The target is a response regulator from an unclassified Fulvivirgaceae bacterium.

Target sequence: MMKSILLIDDEDINLFILQNLLRLSKIDADIVFFNTSQKGINYLEDLIAKGAEFPDLILLDIEMPVMNGWDFLEVYKKFQKSYTYGSKVIIFTTSIVEQDMAKAKSYEEVEDFVNKPMTIELLKSIQQEHFVN

Starting nanobody (VHH), numbered sequentially along the chain: QVQLQESGGGSVQAGGSLKLSCAASGRTFSDDGMGWFRQAPGQDREFVATILSSGLTLYADSVKGRFTISRDNAKNTGYLQMNSLKPEDTAVYYCAAFEGGYSTSGRAVDYWGQGTQVTVSS

Computed backbone of the complex, before any changes:
Amino acid sequence: MMKSILLIDDEDINLFILQNLLRLSKIDADIVFFNTSQKGINYLEDLIAKGAEFPDLILLDIEMPVMNGWDFLEVYKKFQKSYTYGSKVIIFTTSIVEQDMAKAKSYEEVEDFVNKPMTIELLKSIQQEHFVN
Amino acid sequence: QVQLQESGGGSVQAGGSLKLSCAASGRTFSDDGMGWFRQAPGQDREFVATILSSGLTLYADSVKGRFTISRDNAKNTGYLQMNSLKPEDTAVYYCAAFEGGYSTSGRAVDYWGQGTQVTVSS
Repeated sequence: MMKSILLIDDEDINLFILQNLLRLSKIDADIVFFNTSQKGINYLEDLIAKGAEFPDLILLDIEMPVMNGWDFLEVYKKFQKSYTYGSKVIIFTTSIVEQDMAKAKSYEEVEDFVNKPMTIELLKSIQQEHFVN
Repeated sequence: QVQLQESGGGSVQAGGSLKLSCAASGRTFSDDGMGWFRQAPGQDREFVATILSSGLTLYADSVKGRFTISRDNAKNTGYLQMNSLKPEDTAVYYCAAFEGGYSTSGRAVDYWGQGTQVTVSS
């Protein structure tokens, strides 16, 4: 069961949407949200330092200022060499550019590429496809 | 040194109202989120409400429609207006501030206040 979600997205409205959809779907998951990739990275570094588990799901937008989602993934790759895996990473974005979809596939760390907006159907699909034991 | 100081707590009968304030010092919070959590005896600290730097507000289902969060950036102060109070609202209320983060469990909170007691009697 999906119990923890890290959302990295520069638009706060996506936090609001996700929180409401979790409630409506009756998925009992906690959300940790950051509006910059750097704060998301800092959070993961802190978990490593404390020996704590990573979130079950990382929802990552690619279109963010300063440090975009691709920059996040380059840093995230380095964590995977030295830390026990626990997160499924899903790119969650408004991008419909075919080059972005192809680039997402080049990252072994990325489980899926999905388009905004989040829906009840998509959220339940993610839980069923990736988090059913 | 960043400090958050809650005020406005107290005792009230069911159906009554209270307004909590959270005065912040040591940094300007106009670009940060501010929020409220609460903890009843023997329970975990739970999310109540937040107002993000964008002005977006989020509420727990248990308080939606009864509580209103707001902020005054000029005074570096957040507020929680609590109406139609119920005995189950009895808790210590904690102000929280976060630098572009949020968490329903409080994990993304950068600064916590000391807490103020709210007691609602039937």

All structures and effects described here come from structure prediction, and none from a binding measurement.

## Step 1: S54A

In the starting design, the first reference, CDR2 residue S54 hydrogen-bonds to the target's D12. With alanine here, predicted binding is weaker. The variant has no reliable pose, but alanine lacks the hydroxyl that can pair with a carboxylate, which probably explains the loss.

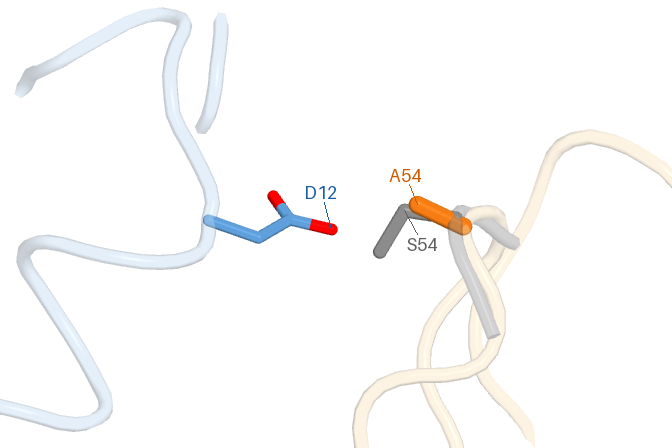
S54A beside target D12, with the old side chain in gray, the new one in orange and the target's residues in blue. Only one of the repeated predictions is pictured each time, with dashes for its possible hydrogen bonds; only those that persist from model to model count as bonds in the text.

## Step 2: E99W

E99 in CDR3 holds the target's K39 through a salt bridge and a backbone hydrogen bond. Predicted affinity falls with tryptophan. W99 finds no lasting contact, binder G100 loses its backbone bond to target N35, and binder S103 leaves target V32. The bulky, uncharged ring appears to unsettle the loop beyond its own position.

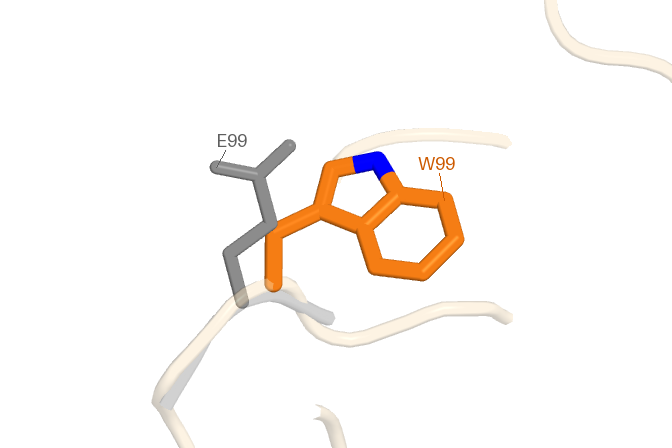
E99W, with the old binder laid onto the new pose and no target residue near enough to draw.

## Step 3: L58F/Y102L/A108N

L58 in CDR2 rests on the target's L15 and F16, and A108 in CDR3 on its F34. Y102, also in CDR3, lies against target L15, Q19 and F33, hydrogen-bonding to Q19 and pairing backbones with F33. Predicted binding is much weaker, and no dependable pose emerges. Reshaping so much nonpolar contact at once may spoil the fit, though no single change can be blamed.

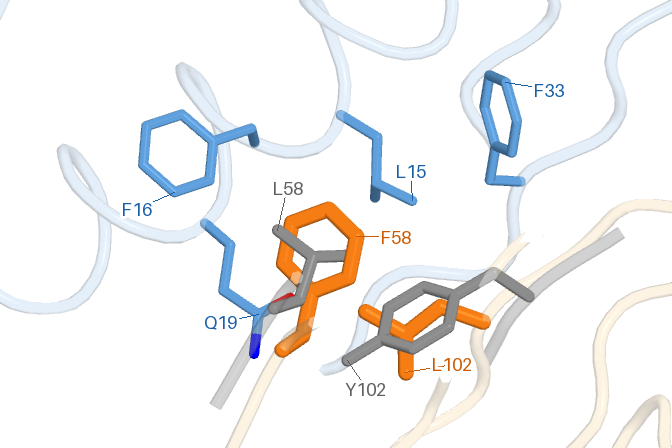
Y102L and L58F with target L15, F16, Q19 and F33.

## Step 4: R107F

R107 in CDR3 lies against the target's V32. Phenylalanine raises predicted affinity, and this variant becomes the reference. F107 packs against target Y43 instead. An uncharged, hydrophobic side chain probably suits the surface around V32 and Y43 better than arginine does.

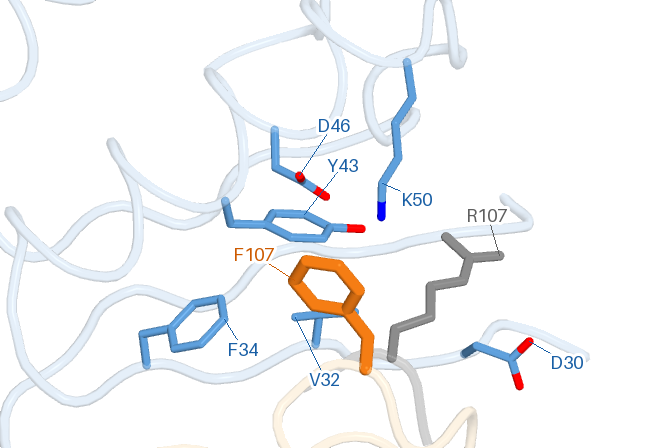
R107F among target residues including V32, F34 and Y43.

## Step 5: S53F

In the new reference, S53 of CDR2 hydrogen-bonds to the target's D12. Predicted binding weakens with this change, so it is not kept. F53 bonds to D12 through its backbone and packs against target D12, F33 and N35. These added contacts do not explain the decline.

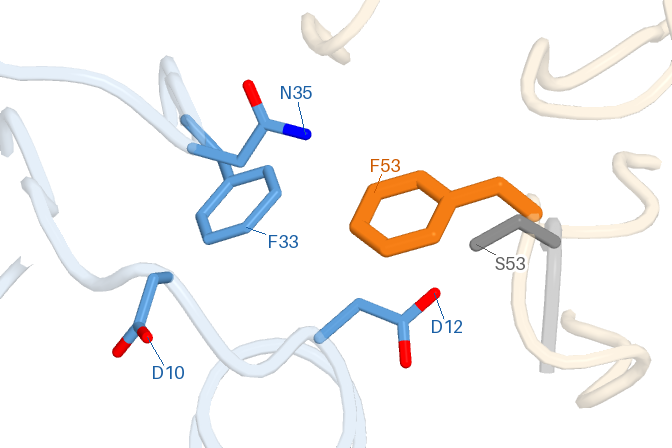
S53F with target D10, D12, F33 and N35.

## Step 6: E99W/G100L

Both CDR3 residues engage the target through their backbones, E99 with K39 and G100 with N35. Predicted affinity falls sharply, and the variant cannot be placed with confidence. E99W was already unfavorable alone, and leucine may add strain where glycine lets the chain approach the target closely.

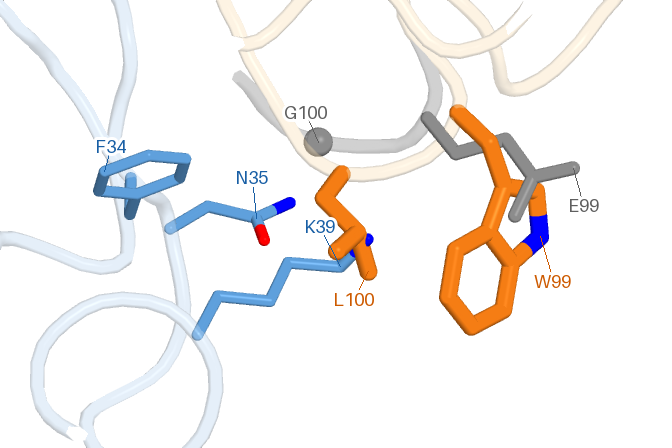
G100L and E99W near target F34, N35 and K39, with the variant laid onto the earlier design's pose.

## Step 7: G100P/T104M

G100 pairs its backbone with the target's N35, while T104, further along CDR3, hydrogen-bonds to the target's D30. The result is much weaker predicted binding, with no reliable pose. Proline restricts the backbone and has no amide hydrogen, and methionine lacks threonine's hydroxyl, so either could break a polar link.

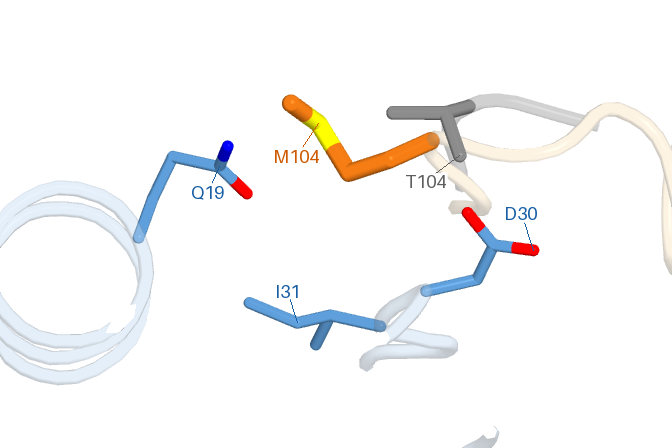
T104M with target Q19, D30 and I31.

## Step 8: T28D/S53F/T104S

T28 in CDR1 has no steady contact with the target, whereas S53 and T104 hydrogen-bond to its D12 and D30, respectively. Predicted affinity rises, and all three changes enter the reference.

D28 still makes no lasting contact, F53 packs against target D12 and bonds to it through the backbone, and S104 only grazes target D30 and I31. Since S53F alone was unfavorable, the gain seems to depend on one or both of its companions, but the contacts do not reveal how.

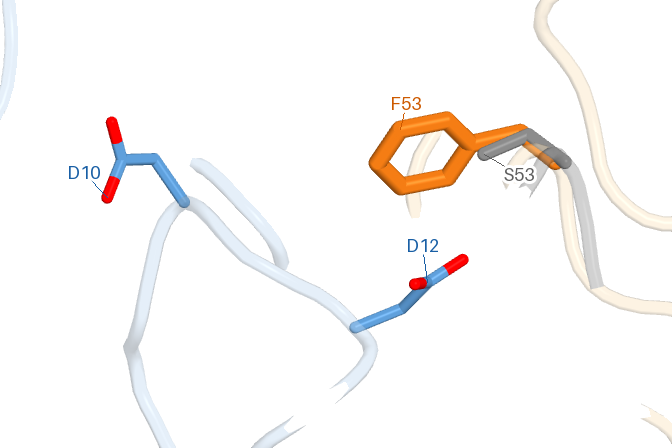
S53F with target D10 and D12.

## Step 9: F53D/G100A/F107M

In the reference, F53 packs against and backbone-bonds to the target's D12, G100 pairs with its N35, and F107 rests on its Y43. Predicted binding is far weaker after these changes.

D53 has no steady contact, A100 merely brushes target F33, F34, N35 and K39, and M107 skims target Y43 and L47. Binder D61 gains packing on target R23, and binder S104 bonds to the backbone of target I31. CDR2 loosens, however: L52 leaves target L15, L56 leaves target I13, and S54 loses its backbone bond to D12. Repulsion between D53 and the acidic D12 is one plausible contributor.

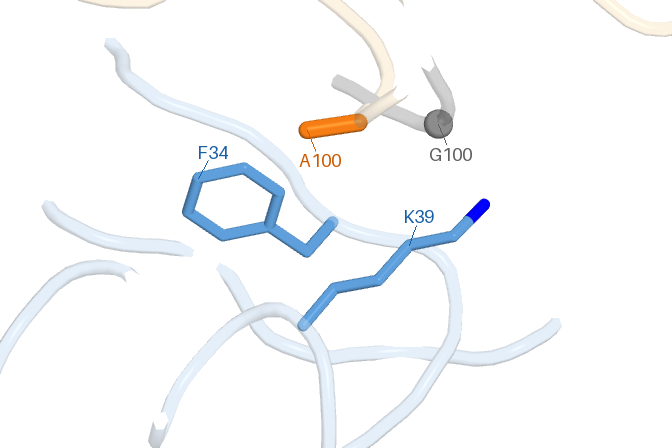
G100A near target F34 and K39, with the old binder laid onto the new pose.

## Step 10: S103R

S103 in CDR3 sits against the target's V32. Arginine causes a large drop in predicted affinity. No trustworthy pose is obtained, but a long, charged side chain probably fits poorly where the loop runs close along the target's strand.

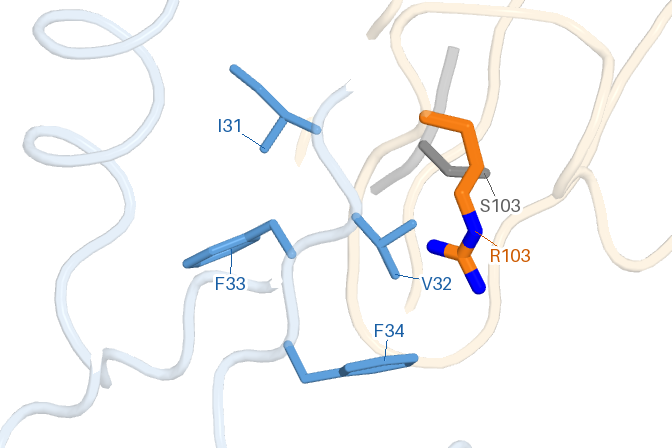
S103R with target I31, V32, F33 and F34.

## Step 11: L58I/G101P/Y102L

L58 covers the target's L15, F16 and Q19, and G101 in CDR3 lightly touches its F33 and F34. Y102 packs against target L15 and F33 and pairs backbones with F33. The variant is predicted to bind much more weakly and has no dependable pose. Proline may distort the backbone pairing next to it, and leucine offers less surface than tyrosine. Y102L also appeared in step 3, but neither step isolates it.

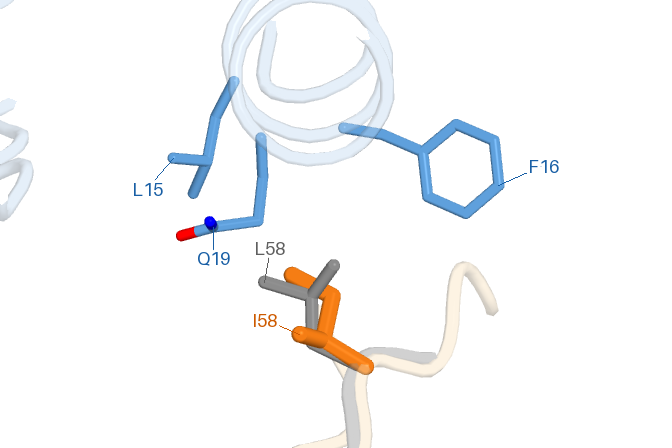
L58I with target L15, F16 and Q19, the variant laid onto the earlier design's pose.

## Step 12: G101K/F107W

G101 makes only glancing contact with the target's F33 and F34, and F107 lies on its Y43. Predicted affinity falls steeply, and the pose is uncertain. Lysine would bring bulk and positive charge near target K39, while tryptophan may be too large for the site by Y43.

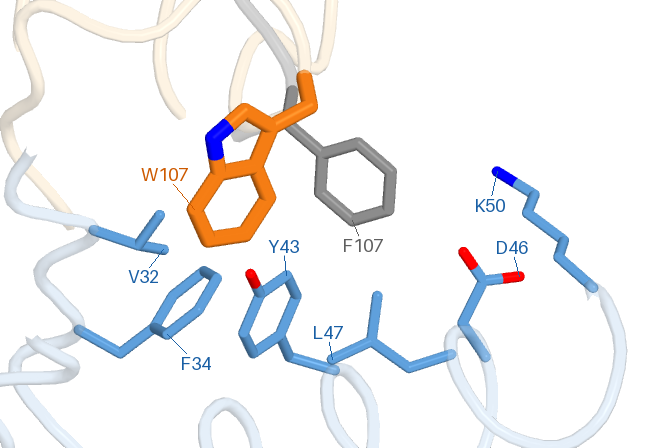
F107W among target residues including V32, F34 and Y43, with the variant laid onto the earlier design's pose.

## Step 13: Y102G/S104D

Y102 joins packing on the target's L15 and F33 to a backbone bond with F33, while S104 just reaches its D30 and I31. Predicted binding becomes far weaker.

G102 keeps the backbone bond but none of the packing. D104 hydrogen-bonds to target Q19 and the I31 backbone, yet sits near the like-charged target D30. Binder G100 adds a bond to target N35, and binder S103 trades its packing on V32 for a bond to the I31 backbone. The new hydrogen bonds apparently cannot offset the lost ring, the charge repulsion, or both.

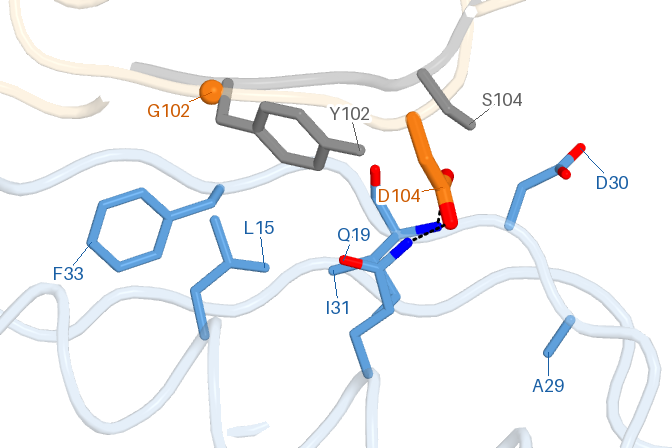
Y102G and S104D with target residues including L15, Q19, D30, I31 and F33.

## Step 14: S54D/S103Y

S54 bonds to the target's D12 through both side chain and backbone, and S103 rests on its V32. Predicted affinity is much lower, with no reliable pose. Aspartate would face another carboxylate at D12, and tyrosine may crowd the strand. Both readings agree with steps 1 and 10, where each serine was replaced alone.

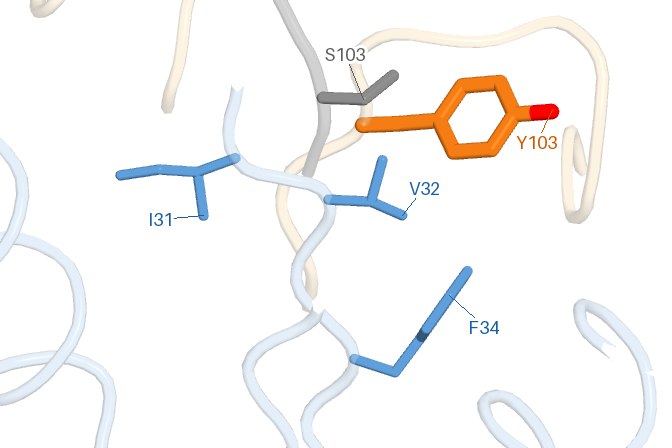
S103Y with target I31, V32 and F34.

## Step 15: L56F/E99Y/G101Y

L56 in CDR2 packs against the target's I13 and F16, E99 bonds through its backbone to target K39, and G101 grazes target F33 and F34. With aromatics at all three positions, predicted binding is far weaker. The variant cannot be positioned reliably, perhaps because the rings need more room than this interface offers.

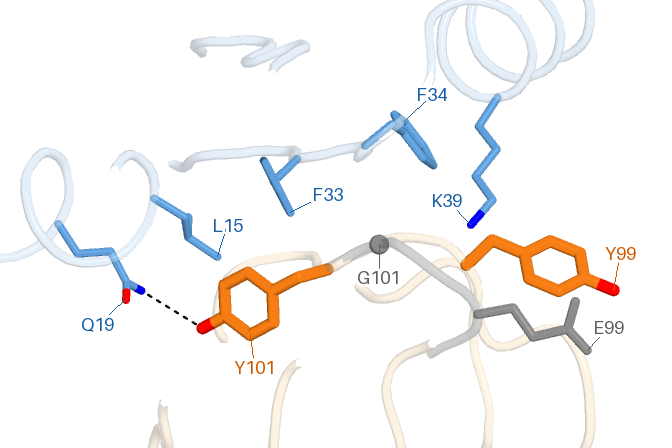
G101Y and E99Y with target L15, Q19, F33, F34 and K39.

## Step 16: F53N/L56N/G101N

F53 packs against and backbone-bonds to the target's D12, L56 covers its I13 and F16, and G101 is in slight contact with its F33 and F34. The three asparagines lower predicted affinity greatly.

N53 retains only the backbone bond, and N56 touches target F16 but no longer I13. N101 gains packing on target F34 and a hydrogen bond to target K39. The loss of nonpolar contact in CDR2 may outweigh those gains, or position 101 may need glycine's flexibility.

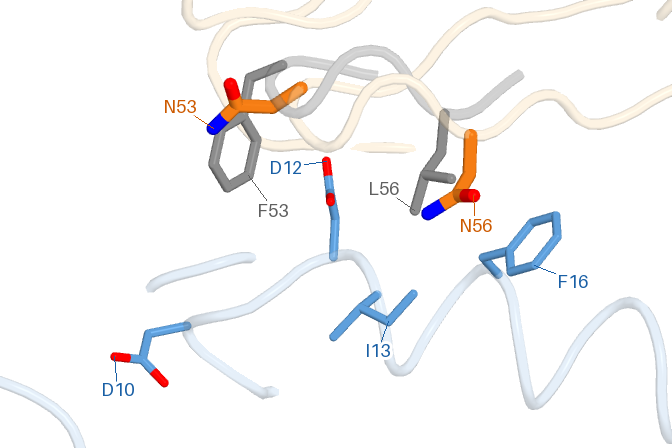
F53N and L56N with target D10, D12, I13 and F16.

## Step 17: F98Y/F107V

F98 in CDR3 has no lasting contact with the target, and F107 packs against its Y43. Predicted binding is stronger, and both changes are carried forward.

Y98 likewise makes no steady contact. V107 lies against target V32, and the framework's D61 gains packing on target R23. A compact hydrophobic residue at 107 may let the loop settle more closely, although an indirect effect of F98Y cannot be excluded.

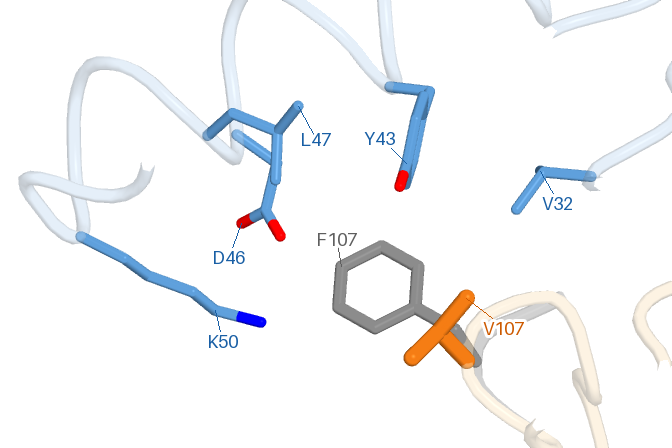
F107V with target V32, Y43, D46, L47 and K50.

## The final design and the target's preferences

The best design is that of step 17, which carries T28D/S53F/F98Y/T104S/R107V relative to the start. Its predicted binding is much stronger than the starting design's, and its interface is modelled with confidence.

Final sequence: QVQLQESGGGSVQAGGSLKLSCAASGRDFSDDGMGWFRQAPGQDREFVATILFSGLTLYADSVKGRFTISRDNAKNTGYLQMNSLKPEDTAVYYCAAYEGGYSSSGVAVDYWGQGTQVTVSS

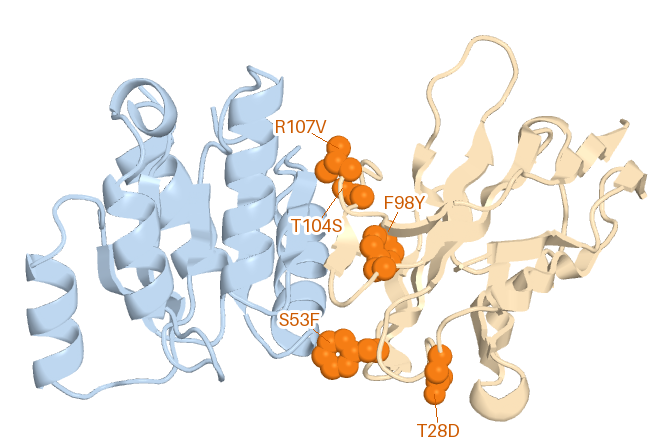
The whole final complex, with the target in pale blue, the binder in pale orange and the side chains that differ from the start as orange spheres.

In CDR2, the predictions favor a hydroxyl at 54 to bond with the target's D12, and leucines at 52, 56 and 58 to cover the helix bearing target I13, L15 and F16. F53 adds packing on D12, but was favorable only alongside other changes. Nearby, the binder's Y59 backbone and D61 carboxylate engage target R23.

In CDR3, they favor a slim loop that follows the target from V32 to N35. That means keeping E99 by target K39, glycines at 100 and 101, the Y102 ring on target L15 and F33, small residues at 103 and 104, and A108 on target F34. Position 107 does best with a hydrophobic side chain, either phenylalanine on target Y43 or valine on target V32. Much of this rests on combined changes, since only positions 53, 54, 99, 103 and 107 were varied alone.

The predictions disfavor acidic residues facing target D12 or D30, bulk or proline along binder positions 99 to 104, and giving up nonpolar packing in exchange for extra hydrogen bonds.